# Side chains at the interface of a Toll-like receptor 3 minibinder

The target was Toll-like receptor 3 from Rotaria magnacalcarata, possibly a single domain of it.

Target sequence: MANLWSLSMLYLSNSKLTTLPVAIGKIKSLTCINLDNSTNICSIQSINGLPNLHMLSTLNCGITNILLNLPNICYLDMSNNRLTNLVGIKTLAQIQQIKEFASLRINNNTLADLPSVIYNITALVYLDIRNNLFSKSKLTKIVAEFKVSNPSLIFFY

Starting binder, 65 residues: MKKETKKELKKEMRKELIKIAKEILKIAEEIHKEKDFSEEEEEEFDKFLRFVNWVFHPLLLMLRN

Modelled complex:
Amino acid sequence: MANLWSLSMLYLSNSKLTTLPVAIGKIKSLTCINLDNSTNICSIQSINGLPNLHMLSTLNCGITNILLNLPNICYLDMSNNRLTNLVGIKTLAQIQQIKEFASLRINNNTLADLPSVIYNITALVYLDIRNNLFSKSKLTKIVAEFKVSNPSLIFFY
Amino acid sequence: MKKETKKELKKEMRKELIKIAKEILKIAEEIHKEKDFSEEEEEEFDKFLRFVNWVFHPLLLMLRN
């Protein structure tokens, strides 16, 4: 197939897998991965470093961290998981190369705060943190921080 | 059409697509702020937001050089 723009997509939605096979990490041409509703997944580290991955969706997968090195990621959906912190977000902030449109969905987790580095992700255009454990006062503070650092952010809270 | 001109056209189409995506999502943001949504409406709204992202991001990828 000689399509220079073609999407190389892997759909493993509703999988019973507990770990993502190592072989998937060898498919360097992958641009989109959808694992939605694969509720037994405890690790997706095999996709770490995929050079062309632009879209990753892990909706409702039981994932507990976002420690991923994905140099060209534009869309990351980790909604409806078990995230308690965003300790891995700094890696994404440091390696993000797409400056025009980056979308992060982390709604429906158990986050109580955001790390300060998130306010400096200038490529971030869309952020969804709805249905977490942020207090009202915490949300007011978060909104004020983004109003200074990224005032054009499309922000669902 | 020359490769250089086609590349410049794709760049402009990508900019316009980003602008459209932002406008749609901004309108959605404003609607969500102004209305008290039921649980069912929140679920449908969330499906809409996911749909918008799954439309725009692959198109943006297709328009890369």
């Amino acid at each position: 197939m000689a399509n220079l723009w073609s999407l190389s997509m892997l759909y493993l939605s509703n999988s019973k897998l507990t770990t993502l096979p190592v072989a998937i990490g060898k498919i360097k041409s992958l641009t989109c991965i959808n694992l939605d509703n694969s509720t037994n997944i405890c690790s997706i580290q095999s996709i770490n470093g995929l050079p062309n991955l632009h879209m990753l969706s892990t909706l409702n997968c039981g994932i507990t961290n976002i420690l991923l090195n994905l140099p060209n990621i534009c869309y990351l959906d980790m909604s409806n998981n078990r995230l308690t912190n965003l300790v891995g977000i700094k890696t994404l902030a440091q390696i993000q190369q797409i400056k025009e449109f980056a979308s992060l969905r982390i709604n429906n987790n158990t986050l109580a705060d955001l790390p300060s580095v998130i306010y400096n992700i200038t490529a971030l255009v869309y952020l969804d943190i709805r249905n977490n454990l942020f207090s009202k006062s915490k949300l007011t503070k978060i909104v004020a921080e983004f109003k200074v650092s990224n005032p054009s952010l499309i922000f669902f809270y | 059409m020359k490769k250089e001109t086609k590349k410049e056209l794709k760049k402009e189409m990508r900019k316009e697509l980003i602008k459209i995506a932002k406008e749609i999502l901004k309108i959605a943001e404003e609607i969500h702020k102004e209305k008290d949504f039921s649980e069912e409406e929140e679920e449908e709204f969330d499906k809409f937001l996911r749909f918008v992202n799954w439309v725009f991001h692959p198109l943006l990828l297709m328009l890369r050089n």

The site lay across the target's strands and adjoining loops, running from L7 and M55, past Y75, F101 and Y126, to I154 and F156, with R105, D128 and R130 alongside. The binder covered it with two helices. All structures and binding outcomes described here were computed, and none was measured.

## The F156 edge and the middle of the target

The first mutant carried A28V in helix 1, where alanine had only grazed target F156. The substitution was predicted to be about neutral for affinity and was not kept. Valine rested against F156, but apparently buried too little extra surface to matter.

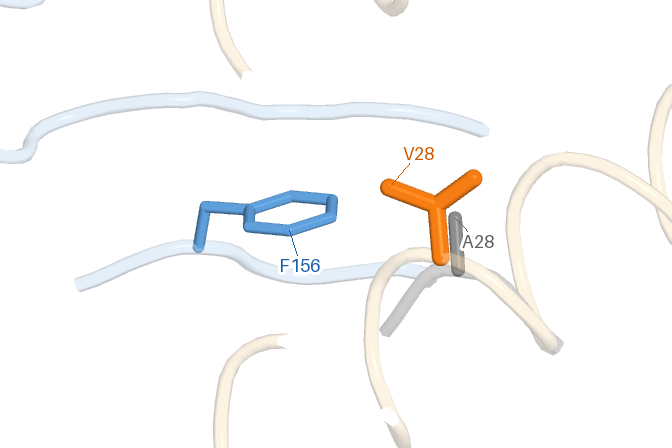
A28V beside target F156, with the old side chain gray, the new one orange and the target blue. Throughout, dashed lines are the polar contacts of just the one model drawn; the description keeps to bonds found in a majority of the models.

H32Y replaced a histidine that also lay against target F156. This binder was predicted to bind more strongly than the starting design and became the current lead. Tyrosine kept that contact and reached target R130, so its larger ring probably covered this edge more fully.

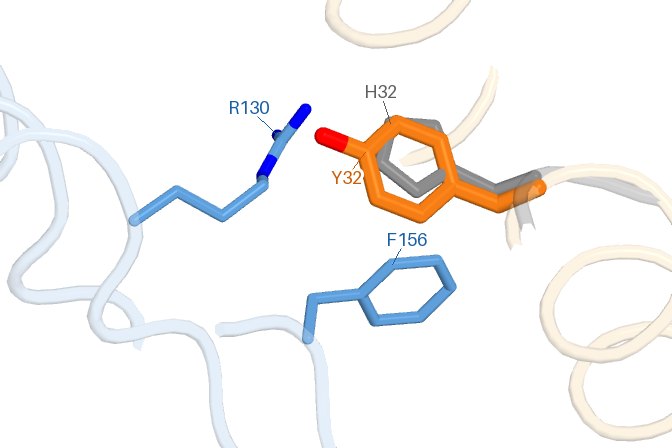
H32Y with target R130 and F156.

L49H changed a helix 2 leucine seated against target Y126 and F156. The change sharply decreased modelled affinity. Histidine traded F156 for target R105, and binder H57 lost its hold on target S103. Binder R50 gained salt bridges to target D36 and D77, which seemingly could not offset placing a polar ring in a hydrophobic seat.

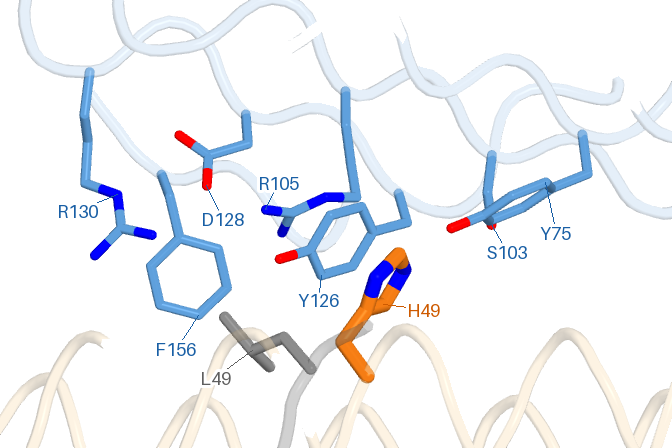
L49H among target R105, Y126 and F156.

H57V removed a helix 2 histidine that touched target M55, C74, Y75 and F101 and hydrogen-bonded to S103. In this mutant, predicted recognition was essentially intact, and the current lead stayed unchanged. Valine still met M55, Y75 and F101, suggesting that the hydrogen bond was dispensable when this packing survived.

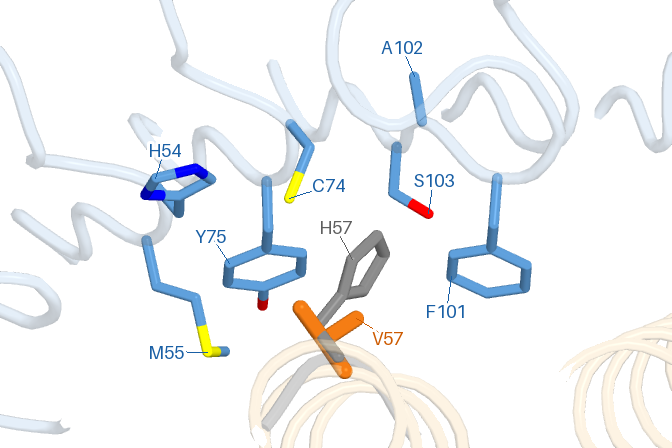
H57V with target M55, Y75, F101 and S103.

## Contacts along both binder helices

K22A, L49R and R50K came together. The lysine had touched target V125, the leucine Y126 and F156, and the arginine L59 and the similarly charged R105. These substitutions greatly reduced predicted affinity, and no reliable binding arrangement emerged. Burying a charge at binder position 49 was a plausible cause, though it was not isolated.

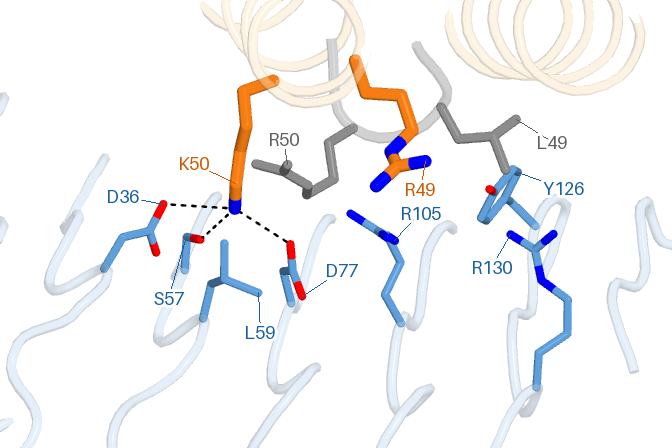
R50K and L49R near target L59, R105 and Y126.

The next mutant combined Y32V, F45H and R50D. Both aromatic residues had leaned on target F156, the tyrosine also on R130, while the arginine lay against L59 and R105. This binder was expected to bind far more weakly than the current lead. Its placement was uncertain, but thinner cover over F156 and an acid near target D77 could each have contributed.

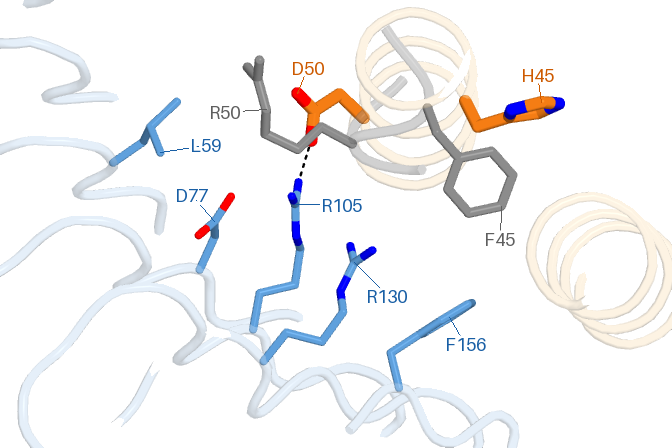
R50D and F45H near target D77, R105 and F156.

I18F, E29F and H57E altered an isoleucine on target F101, a glutamate that touched target I154 and F156 and hydrogen-bonded to the F155 backbone, and the histidine over target M55 and Y75. Together the changes steeply decreased computed affinity. The binder could not be placed with confidence. A carboxylate in largely hydrophobic surroundings, or crowding by either phenylalanine, might have been responsible.

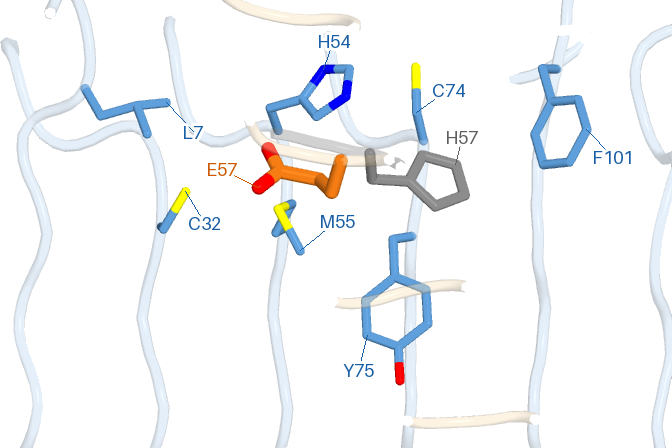
H57E laid onto the earlier design's pose, near target M55, Y75 and F101.

E29I, H57Y and L60Y replaced that same glutamate and histidine, plus a leucine resting on target F101. Predicted recognition was much poorer in this mutant. Isoleucine lost the bond to the target F155 backbone, binder Y57 added backbone hydrogen bonds around target C74 and S103, and binder Y60 met target E100 instead of F101. The contacts did not readily explain so large a loss.

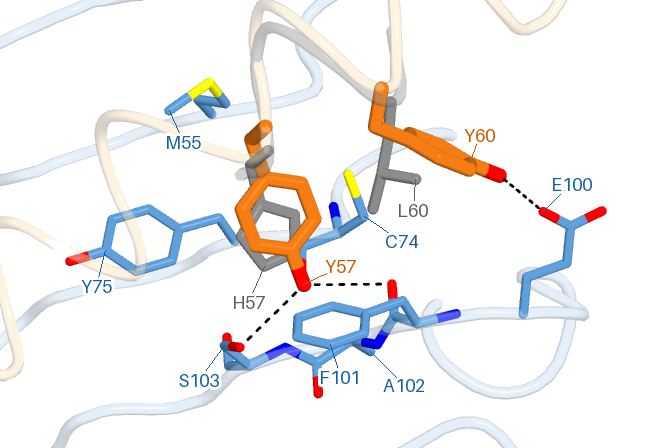
H57Y and L60Y with target C74, E100, F101 and S103.

D46Q, M62W and R64H were also tried together. The aspartate had formed salt bridges with target R105 and R130, the methionine had touched target W5 and L7, and the loop arginine had brushed target H54. The substitutions greatly reduced modelled affinity. Glutamine merely lay against R130, and the other new residues made no lasting contact. Lost charge pairing and looser helix 2 packing were both possible causes.

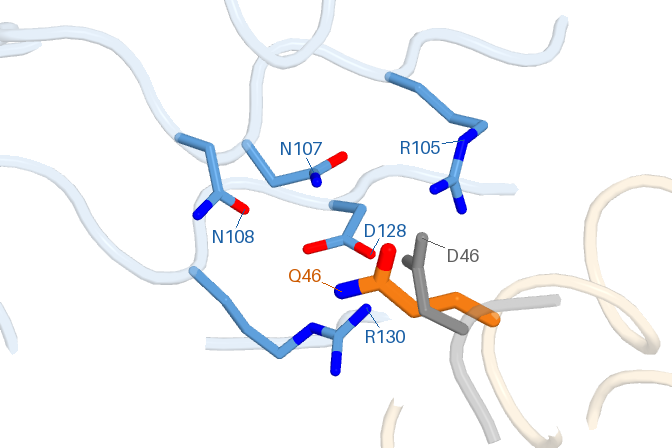
D46Q beside target R105, D128 and R130.

## Binder E29 and the middle of helix 2

E29L changed only the glutamate lying along target I154, F155 and F156. This binder was predicted to bind about as strongly as the current lead and was not adopted. Leucine kept I154 and F156 without the backbone hydrogen bond, suggesting that nonpolar contact sufficed here.

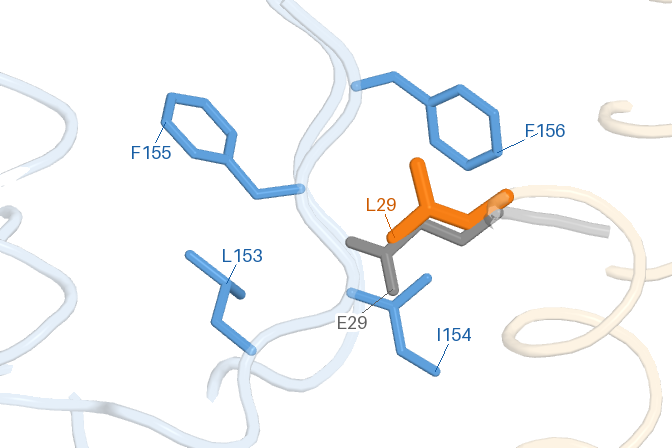
E29L along target I154, F155 and F156.

R50E reversed the charge of the arginine beside target L59 and R105. The change markedly decreased predicted affinity. Glutamate lost both contacts and sat near target D77. Although R105 might have seemed to invite an acid, repulsion from D77 and lost packing probably dominated.

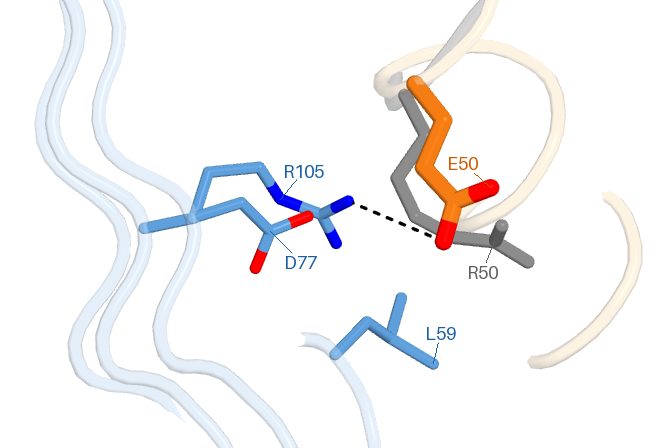
R50E with target L59, D77 and R105.

L49F enlarged the leucine on target Y126 and F156. In this mutant, computed recognition was far poorer. Phenylalanine kept both partners, but binder L25, F45 and H57 lost their packing against target Y126, F156 and S103, respectively. The ring likely displaced its neighbours, so hydrophobicity alone was not enough.

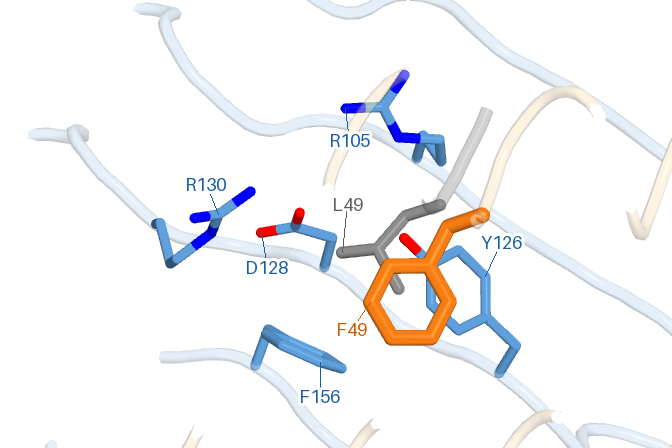
L49F near target Y126 and F156.

N53H replaced an asparagine that touched target Y75 and hydrogen-bonded to S103. The substitution enhanced predicted affinity and joined H32Y in the current lead. Histidine retained both interactions and reached target Y126. Spanning the two tyrosines with a polar ring may have outweighed the packing lost elsewhere, including that of binder L49 on Y126.

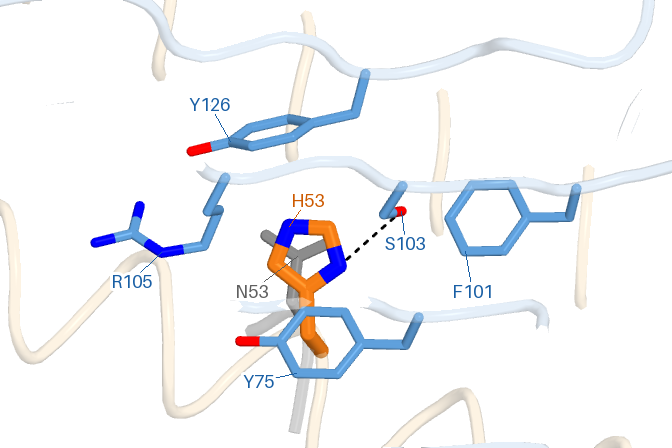
N53H with target Y75, S103 and Y126.

## The binding face of helix 1

L25I reshaped a leucine nestled against target F101, Y126 and I154. This binder was expected to bind much more weakly than the current lead. Isoleucine touched the same residues, so the contacts offered no explanation, though branching near the backbone may have suited the helix or the pocket poorly.

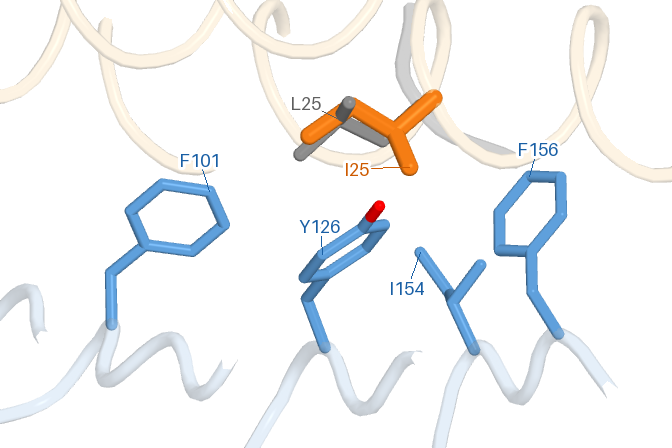
L25I among target F101, Y126 and I154.

L25K put a charged residue into the same hydrophobic cluster. The change severely decreased modelled affinity. Lysine hydrogen-bonded to target S103 but left F101, and that bond probably failed to repay the cost of burying its charge.

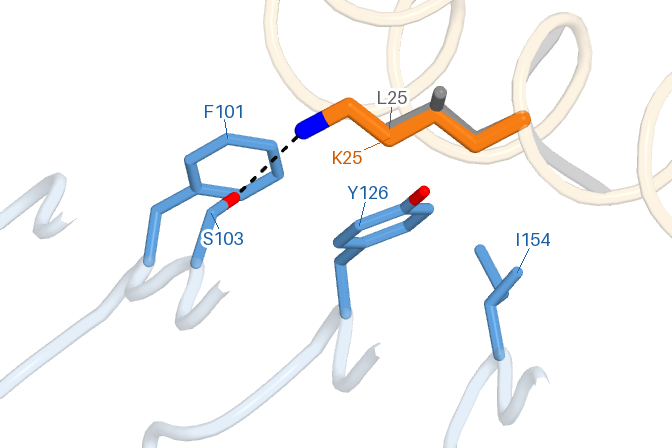
L25K with target F101, S103, Y126 and I154.

R14L removed the arginine that formed a salt bridge with target E100. Predicted recognition was poorer, though less drastically so. Leucine found no stable partner, and binder A21 lost contact with target F101, suggesting that the bridge had helped to seat this end of the helix.

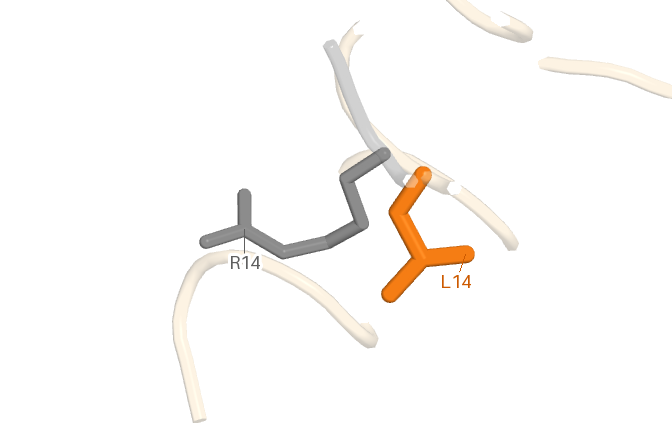
R14L with the old binder laid onto the new pose and no target residue close enough to draw.

## The ends of helix 2 and the helix 1 surface

D46P replaced the aspartate paired with target R105 and R130. The substitution greatly reduced computed affinity and left no dependable model of the complex. Proline removed the charge and probably disturbed the helix, effects that could not be separated.

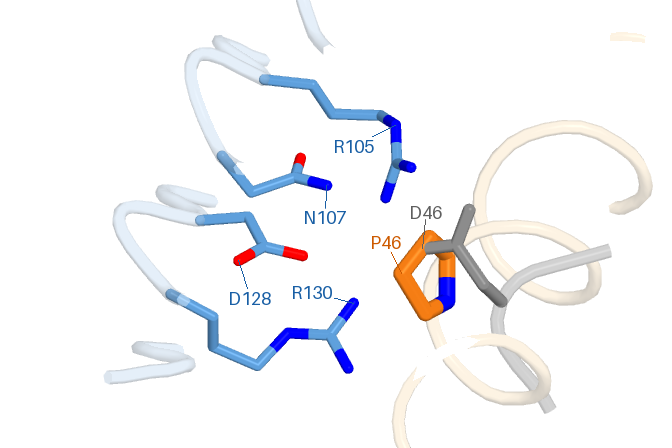
D46P laid onto the earlier design's pose, near target R105 and R130.

E23K, K33R and L61I changed two helix 1 residues without lasting target contacts and a helix 2 leucine on target L7 and H54. This binder was predicted to bind more strongly than the current lead and took its place. Isoleucine added target T31 and M55, and binder H57 gained a hydrogen bond to target H54. Binder R33 skimmed target F155 and Y157, while binder K23 stayed free. Closer packing around the isoleucine was a plausible reason, but no replacement was tested alone.

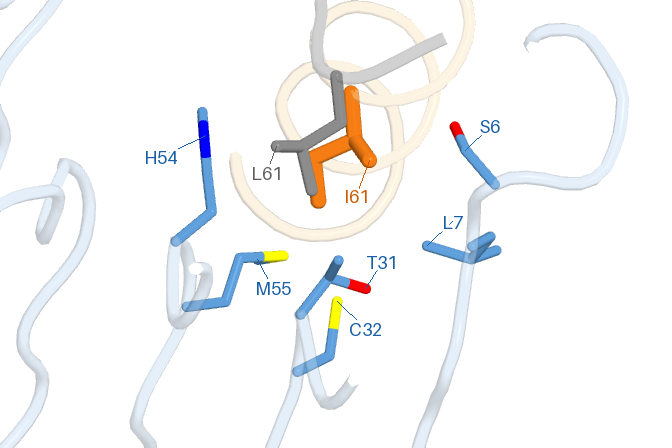
L61I with target L7, T31, H54 and M55.

## The whole interface

The best design carried E23K, H32Y, K33R, N53H and L61I. It was predicted to bind far better than the starting binder, with a confidently modelled interface.

Final sequence: MKKETKKELKKEMRKELIKIAKKILKIAEEIYREKDFSEEEEEEFDKFLRFVHWVFHPLLIMLRN

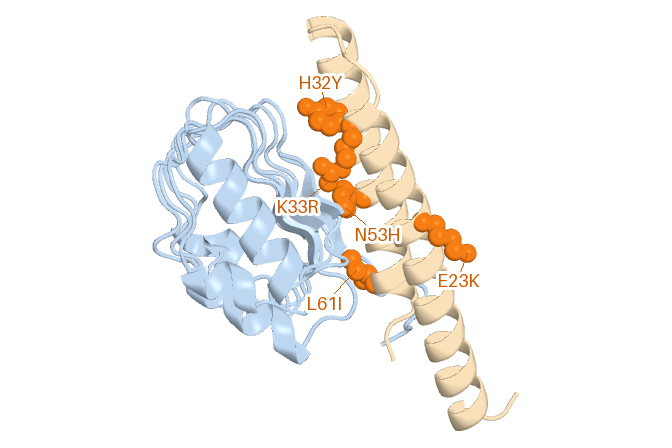
The final complex, with the target pale blue, the binder pale orange and the changed side chains as orange spheres.

The predictions favored leucines at binder positions 25 and 49, facing the target's F101, Y126, I154 and F156 surface. Polar replacements fared badly at both, as did isoleucine at 25 and phenylalanine at 49. Around that core they favored tyrosine at 32, over target R130 and F156, and histidine at 53, spanning target Y75 and Y126. Binder I61 was supported only in company with K23 and R33.

Among the binder's charges, the predictions favored keeping R14 opposite target E100 and R50 beside target L59, and, less conclusively, D46 against target R105 and R130. They disfavored an acid at 50 and proline at 46. Binder positions 28, 29 and 57 were more forgiving, each accepting an aliphatic replacement without clear gain, while W54 and P58 contacted the target but were never varied.